Substitutions in an antibody Fv against a halobacterial DUF7344 protein

The target is a DUF7344 domain-containing protein from Halobacteria, possibly a single domain of it: MEPEPASSFISSDAYGLLANPYRRRLLLTLLDHNPEDEAAIPDDLTTDDEELEQMLITMTHTHLPKLESYDVIEWDRENNVVCRGPQFEELQPLLELIDNHRDELPDDWV

The starting Fv, with its heavy chain (HC) and light chain (LC) each numbered sequentially: VH: EVQLVESGGGLVQPGGSLRLSCAASGFTSSYGSIHWVRQSPGKGLEWVARIRLSNGDTRYADSVKGRFTISADTSKNTAYLQMNSLRAEDTAIYYCSRREYDLIYLVEYWGQGTLVTVSS VL: DIQMTQSPILLSASVGDRVTITCRASQDISDFLAWYQQRTNGSPRLLIYSASILQSGVPSRFSGSRSGTDFTLTISSLQPEDIADYYCQQQYSAPYTFGAGTKVEIK

Predicted structure:
Amino acid sequence: MEPEPASSFISSDAYGLLANPYRRRLLLTLLDHNPEDEAAIPDDLTTDDEELEQMLITMTHTHLPKLESYDVIEWDRENNVVCRGPQFEELQPLLELIDNHRDELPDDWV
Amino acid sequence: EVQLVESGGGLVQPGGSLRLSCAASGFTSSYGSIHWVRQSPGKGLEWVARIRLSNGDTRYADSVKGRFTISADTSKNTAYLQMNSLRAEDTAIYYCSRREYDLIYLVEYWGQGTLVTVSS
Amino acid sequence: DIQMTQSPILLSASVGDRVTITCRASQDISDFLAWYQQRTNGSPRLLIYSASILQSGVPSRFSGSRSGTDFTLTISSLQPEDIADYYCQQQYSAPYTFGAGTKVEIK
């Protein structure tokens, strides 16, 4: 019987989740919210109307489902609100590290 | 302009019941949470209960579990606090508050409070 | 339940003074602490959330900070309109407990 190998998939998933600027911005915004509070998906994640439309399409079809699939958010599609999911705590130290060092990071990180 | 108005306070004997209402106007959203916070004479603020509007999830302070029930009717923009088996220590001004975020900032509203007096 | 130990109970200071109010949580609550102001006969008003984020419309003389489980509200230059009771509240997990409060007055 070979032992089942320990998976480090969760840590590499954390970096994959943070690779996209819209996902980073959303998660950093949720960092400032109380753990049990809900938040609306804001229009002002973007700087113009075309970018807003593209962001909303990509957020709905790609980013929110991806974050939801790792349980880092809970997404109420009817009301278009998100809150922290059960696995948000696994990202929180990394998000706090990023948040505390914003001035030292490249502009496209945050 | 968003306003919260509490009503339903009054004088009640120990063991009695009372239902508080928190009516909202000017709201355009169906999300966020409604909280009840009370302030008794000689004491500070005490959180009592909250309801999440999107799914009806509730939480209660230990001091009121089993006796108080928070609810909401979103079609009327009104939350309620049903208070049963009232005790003298439940005497307080009861405030409702509503908190909601967009992903940028918190918005929080408070009513003026309604007095509940539980006296034998 | 998470207990919030707030001090001082009473704070008397002069206009222009720097004043500080502290709260200590009985366990880790991360940054999920709010500060409220309540003037005589008024409803509570949110000043600071998430330990250090100033609510819109709150004067910049108010600030908040965290060190571990110790939290501080600072008024950099006390004004007459700052006469009020001040409360911390942990917002990490229900029940969302308040500190006992601090009465701030001008001597």
């Amino acid at each position: 019987m070979e032992p089942e190998p320990a998976s480090s998939f969760i840590s590499s998933d954390a970096y994959g989740l943070l690779a996209n600027p819209y996902r980073r911005r959303l998660l950093l915004t949720l960092l400032d919210h109380n753990p049990e509070d809900e938040a609306a998906i804001p229009d002002d994640l973007t700087t113009d109307d075309e970018e807003l439309e593209q962001m909303l399409i990509t957020m709905t079809h790609t980013h929110l489902p991806k974050l939801e699939s790792y349980d880092v958010i809970e997404w109420d599609r009817e009301n278009n609100v998100v809150c922290r999911g059960p696995q948000f705590e696994e990202l929180q130290p990394l998000l706090e590290l990023i948040d505390n060092h914003r001035d030292e990071l490249p502009d496209d990180w945050v | 302009e968003v306003q919260l108005v509490e009503s339903g306070g009054g004088l009640v004997q120990p063991g009695g019941s009372l239902r508080l209402s928190c009516a909202a106007s000017g709201f355009t959203s169906s999300y966020g949470s409604i909280h009840w916070v009370r302030q008794s004479p000689g004491k500070g603020l005490e959180w009592v209960a909250r309801i999440r509007l999107s799914n009806g999830d509730t939480r209660y302070a230990d001091s009121v579990k089993g006796r108080f029930t928070i609810s909401a009717d979103t079609s009327k923009n009104t939350a309620y606090l049903q208070m049963n088996s009232l005790r003298a220590e439940d005497t307080a001004i009861y405030y409702c508050s509503r908190r909601e975020y967009d992903l940028i900032y918190l918005v929080e509203y408070w009513g003026q409070g309604t007095l509940v007096t539980v006296s034998s | 339940d998470i207990q919030m130990t707030q001090s001082p109970i009473l704070l008397s200071a002069s206009v222009g003074d720097r004043v500080t109010i502290t709260c200590r949580a009985s366990q880790d609550i991360s940054d999920f602490l709010a500060w409220y102001q309540q003037r005589t006969n008024g409803s509570p008003r949110l000043l600071i959330y998430s330990a250090s984020i100033l609510q819109s419309g709150v004067p910049s003389r108010f600030s908040g900070s965290r060190s571990g489980t110790d939290f501080t509200l600072t008024i950099s230059s006390l004004q007459p309109e700052d006469i009020a009771d001040y409360y911390c509240q942990q917002q990490y997990s229900a029940p969302y407990t308040f500190g006992a409060g601090t009465k701030v007055e001008i001597k």

All structures and binding effects described here are inferred by computation, and none has been observed experimentally.

Round 1 applies HC S54K, HC I104F and LC Y49K to the starting design, our first template, and the variant comes out behind in the prediction. In the template, HC S54 hydrogen-bonds to the target's E38, HC I104 has no stable contact, and LC Y49 grazes the target's D32. The variant cannot be placed reliably, so its new contacts are unknown. Lysine might seem a natural partner for these acidic residues, but it may not fit where a small serine does. The template stays.

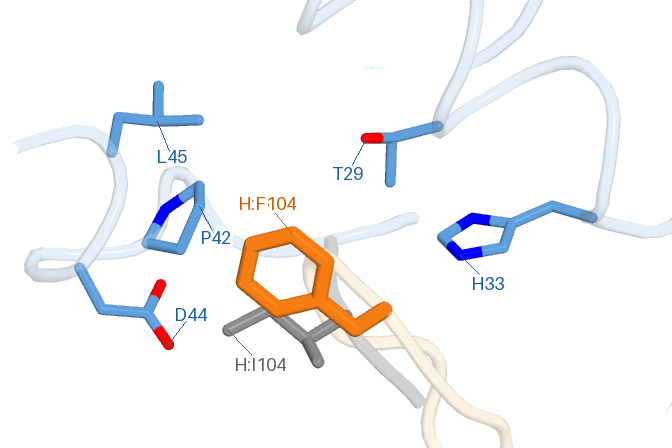
HC I104F overlaid on the template's pose near target T29, H33 and P42, with the old side chain gray, the new one orange and target residues blue. In every panel, a dashed line is a polar contact in that particular model; the description keeps to bonds found in a majority of the models.

Round 2 combines HC S30P, HC L103Y and LC S30T, and is predicted to be beneficial. In CDR-H3, HC L103 lay against the target's L26, I41 and P42 and paired backbones with A40. The tyrosine instead rests on target T29, and its backbone bonds to H33. HC I104 now reaches target T29 and D32, while HC Y101 loses its bonds to D37 and A40. HC P30 gives up serine's hydrogen bond to target N79, and LC T30 makes no steady contact. A reseated CDR-H3 may explain the gain, though no substitution is tested alone. All three enter the template.

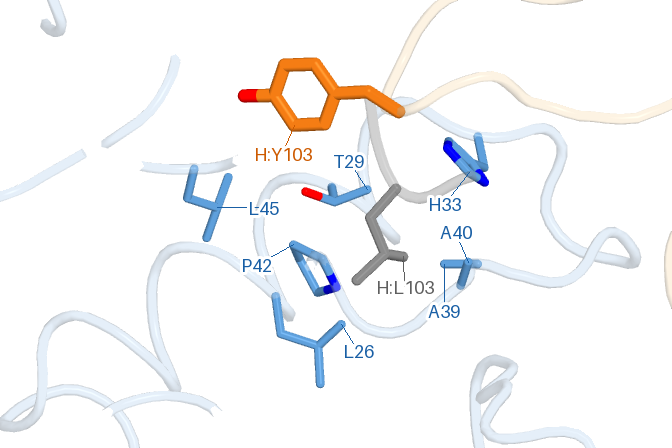
HC L103Y with target L26, T29, H33, A40 and P42.

In round 3, HC S54D with HC R99N is predicted to be strongly deleterious. HC S54 had hydrogen bonds to the target's E38 and N79, and HC R99 lay lightly against N34 and D37. No trustworthy pose emerges for the variant. Both substitutions make the binder more negative beside target carboxylates, so repulsion is a plausible cause. Neither is kept.

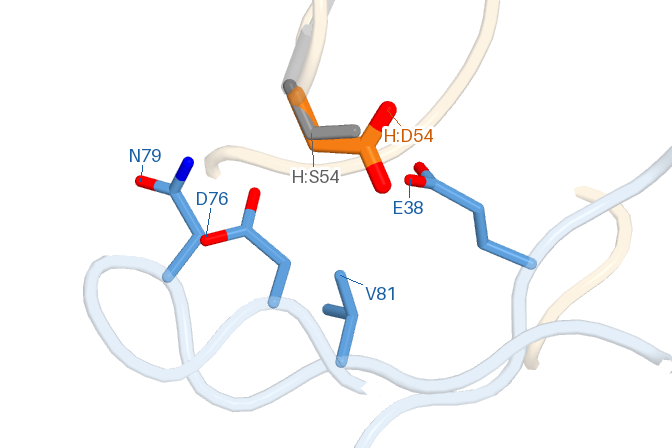
HC S54D overlaid on the template's pose, beside target E38, D76 and N79.

Round 4 brings HC Y101D, HC Y103H and LC S50T, and the variant falls far behind in the prediction. HC Y101 had packed against target H33 and D37 and hydrogen-bonded to N34, HC Y103 had rested on T29, and LC S50 had brushed D32. The variant's position is uncertain. Aspartate at HC 101 is a likely culprit, since it replaces a broad ring with a negative charge near target D37, but the other substitutions may contribute. The template is unchanged.

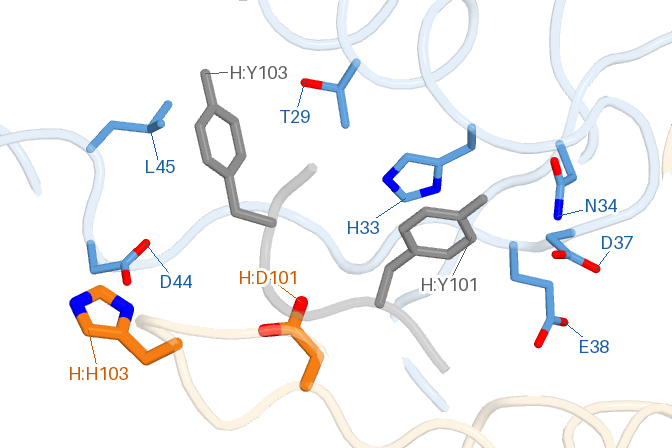
HC Y101D and HC Y103H overlaid on the template's pose, with target T29, H33, N34 and D37.

Round 5 tests HC I34T alone, which is predicted to bind much more weakly and is dropped. The isoleucine has no steady target contact and the variant has no dependable pose, so contacts offer no explanation. This position usually points into the antibody's core, where a smaller, polar threonine could loosen the support under CDR-H1.

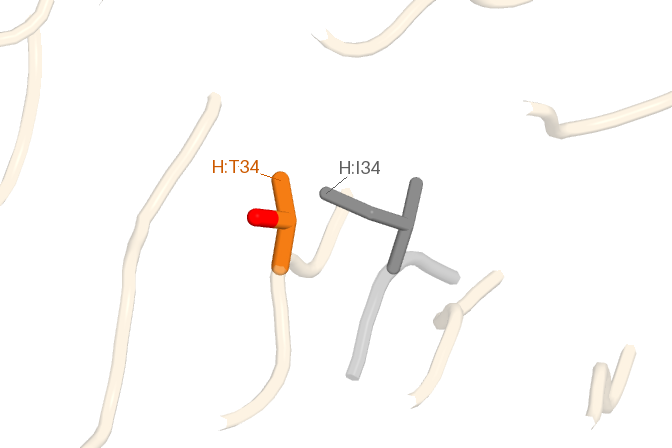
HC I34T, with no target residue close enough to draw.

For round 6 the substitutions are HC Y101F, LC S50N and LC A94S, and the predicted effect is severely deleterious. The template has HC Y101 bonded to target N34, LC S50 at the edge of D32, and the LC A94 backbone bonded to E36. Again the variant finds no reliable pose. Phenylalanine keeps the ring but lacks the hydroxyl, which may matter on this polar loop. However, both rounds that alter HC Y101 also alter LC S50, so the cause remains open. The set is discarded.

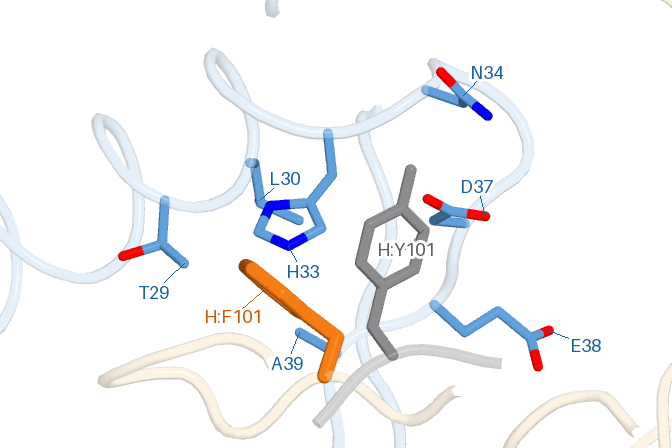
HC Y101F with target H33, N34, D37, E38 and A39.

Round 7 makes the single substitution HC E100Y, and it comes out ahead in the prediction. The glutamate had no stable contact, and the tyrosine only skims target E38. More happens nearby: the HC G32 backbone bonds to target E38, HC R52 forms a salt bridge with E74, and HC S54 packs on D76, although HC I104 leaves T29 and D32. Removing a negative charge may let the binder settle closer to this acidic surface. HC Y100 joins the template.

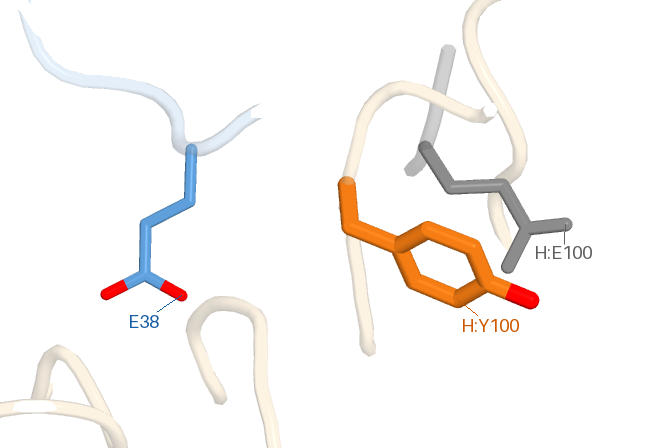
HC E100Y beside target E38.

Round 8 tries HC G32N, with weaker binding predicted. The glycine's backbone bond to target E38 disappears, and asparagine supplies nothing in its place. HC R52 also loses its bridge to target E74, HC R99 its packing on D37, and HC Y101 its packing on N34. Having no side chain probably lets glycine bring the backbone close to the target, and it is retained.

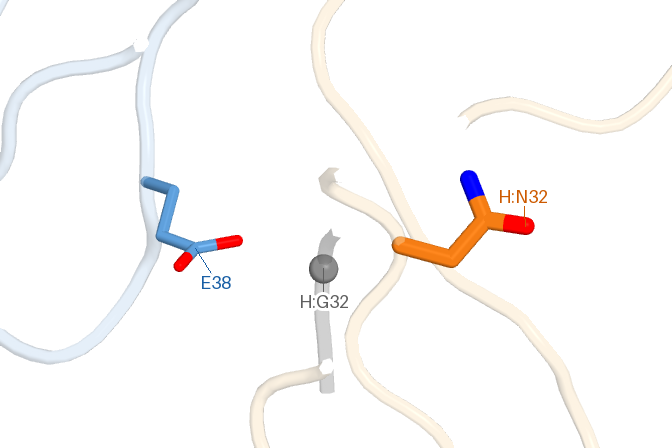
HC G32N beside target E38.

In round 9, LC F32N proves strongly deleterious in the prediction. The phenylalanine spread across target D32, H33, N34 and P35, whereas asparagine hydrogen-bonds to N34 and packs only on P35. HC I104 gains target T29 and LC S50 bonds to the D32 backbone, but HC R52, HC S54 and HC R99 lose contacts with E74, D76 and D37, respectively. New hydrogen bonds apparently cannot replace a flat surface that steadies the whole pose. LC F32 stays.

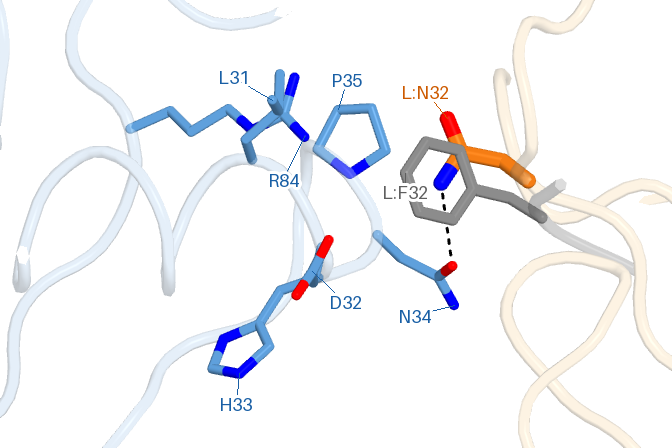
LC F32N with target D32, H33, N34 and P35.

Round 10 pairs HC S29N with LC T30G, and the variant is predicted to bind more tightly. Neither position holds a steady target contact before or after, so the interface does not explain the result. An effect on loop shape is possible, as asparagine and glycine both accommodate unusual backbone turns. Both are carried forward.

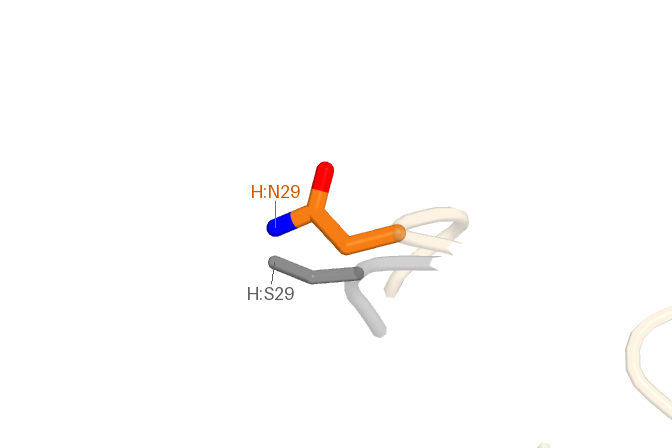
HC S29N, with no target residue within drawing range.

Round 11 introduces HC P30S, HC D102E and HC Y105P, which together come out ahead in the prediction. The restored serine touches target N79 more lightly than proline did, HC 102 still only brushes A40, and HC 105 remains without stable contact. Next door, HC I104 regains its packing on target T29. Proline may stiffen CDR-H3 in a useful shape, but its share cannot be separated from the others. This variant becomes the template.

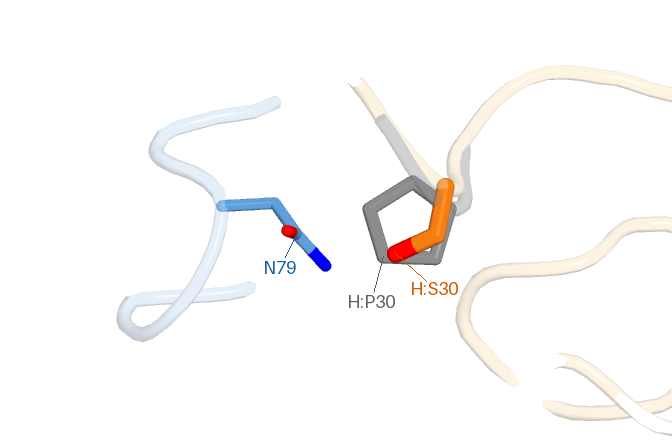
HC P30S beside target N79.

Round 12, with HC N55Q, HC Y103F and LC S50G, is predicted to be neutral. By now HC Y103 lies on target L26, I41 and P42, with backbone bonds to H33 and A40. Phenylalanine preserves these and adds T29, suggesting that the hydroxyl is dispensable here. HC Q55 packs on target E74, which asparagine only skimmed, and on C83, and makes a backbone bond to E38. HC S54 gains a bond to target D76. Against this, LC G50 loses a faint contact with target D32, HC R52 its bridge to E74, and LC A94 its bond to E36. Gains and losses seem to cancel, and the template stands.

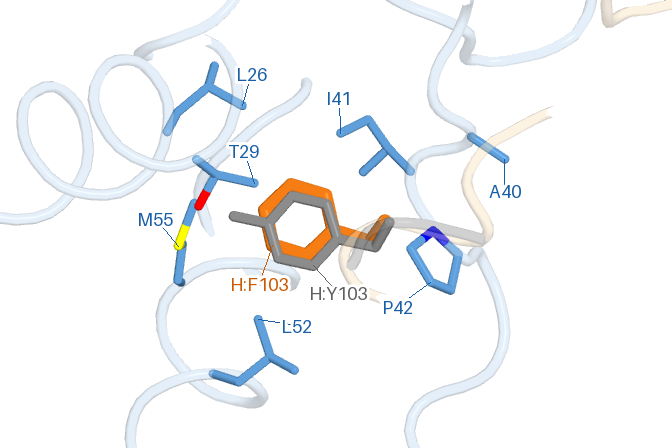
HC Y103F with target L26, T29, I41 and P42.

Round 13 makes HC S54T and LC Y92L, leaving predicted binding about the same. Threonine keeps the side-chain hydrogen bond to target E38 and the packing on D76, and trades a backbone bond for packing on E38. Leucine covers target P35 as tyrosine did. Elsewhere HC Y103 picks up target T29 and HC S33 loses its bond to D37. Each replacement appears to keep the useful feature, a small hydroxyl group or a nonpolar surface, but neither is adopted.

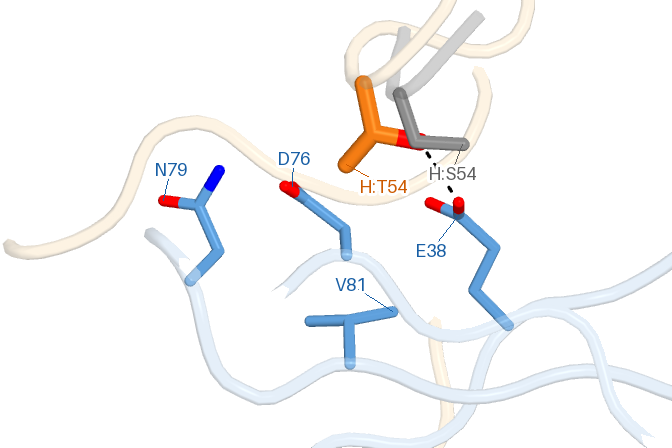
HC S54T with target E38, D76 and N79.

Round 14 combines HC N29L, HC Y103L and LC Y96G, and the prediction shows little change. HC 29 still has no steady contact. HC L103 keeps the backbone bonds to target H33 and A40 but no longer packs on L26, I41 and P42. LC G96 loses tyrosine's hydrogen bond and packing with target E36, while HC S30 gains a bond to N79. The contacts do not fully explain why these losses cost so little, though the backbone may do much of the work at HC 103. The template is kept.

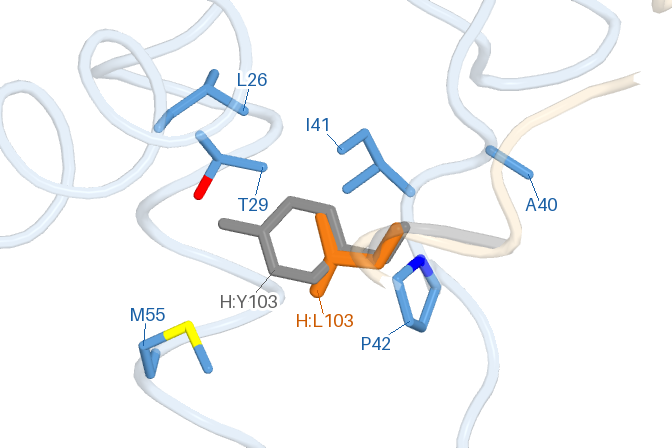
HC Y103L with target L26, A40, I41 and P42.

Round 15 pairs HC Y103L with LC F32I, and binding is predicted to be far weaker. HC L103 again keeps its backbone bonds and loses its packing. LC I32 touches target D32, H33 and N34 but misses P35. HC R59 gains a salt bridge to target E36, yet LC D31 now sits near the like charges of D32 and D99, and HC G32, HC S33 and HC R52 lose their links to E38, D37 and E74. Since HC Y103L was tolerated in round 14, suspicion falls mainly on losing the LC F32 ring, in agreement with round 9. The pair is not taken up.

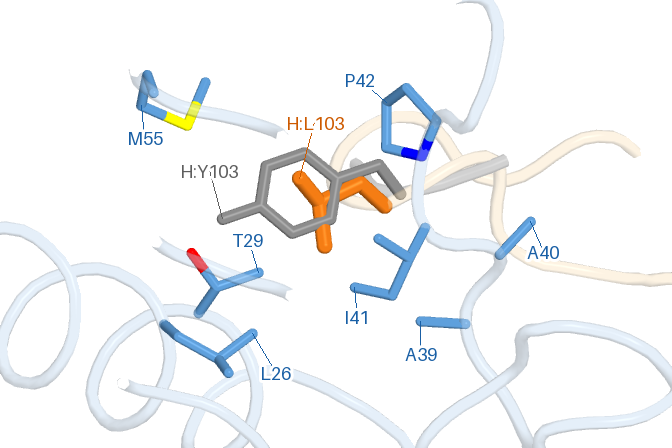
HC Y103L with target L26, T29, A40, I41 and P42.

The best design is the template from round 11, which has a confidently modelled interface and is predicted to bind far more tightly than the start. It carries HC S29N, HC E100Y, HC D102E, HC L103Y, HC Y105P and LC S30G.

Its sequence is: VH: EVQLVESGGGLVQPGGSLRLSCAASGFTNSYGSIHWVRQSPGKGLEWVARIRLSNGDTRYADSVKGRFTISADTSKNTAYLQMNSLRAEDTAIYYCSRRYYEYIPLVEYWGQGTLVTVSS VL: DIQMTQSPILLSASVGDRVTITCRASQDIGDFLAWYQQRTNGSPRLLIYSASILQSGVPSRFSGSRSGTDFTLTISSLQPEDIADYYCQQQYSAPYTFGAGTKVEIK

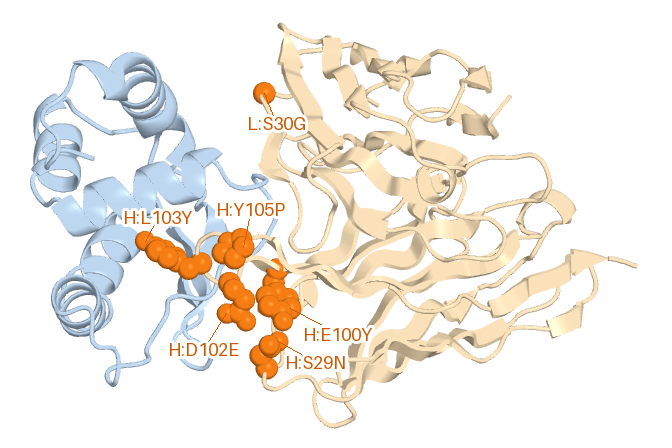
The final complex, with the target pale blue, the binder pale orange and side chains that differ from the start as orange spheres.

The predictions favor a binder that grips the target's loop from H33 to P42 with aromatic rings and backbone hydrogen bonds. They support phenylalanine at LC 32, covering target D32 to P35, and tyrosine at HC 101, lying along H33 to A39 and bonding to N34. HC 103 faces the nonpolar target residues L26, I41 and P42 and appears more forgiving, accepting tyrosine, phenylalanine or, in one combination, leucine. Near target E38, the predictions favor glycine at HC 32, serine or threonine at HC 54, and tyrosine over glutamate at HC 100. Arginines at HC 50, HC 52 and HC 99 pair with the target's E36, E74 and D37. The predictions argue against shrinking the LC 32 ring, adding a side chain at HC 32 and putting threonine at HC 34. Less firmly, because these came in combinations, they disfavor charged residues at HC 54, removing HC R99 and replacing HC Y101.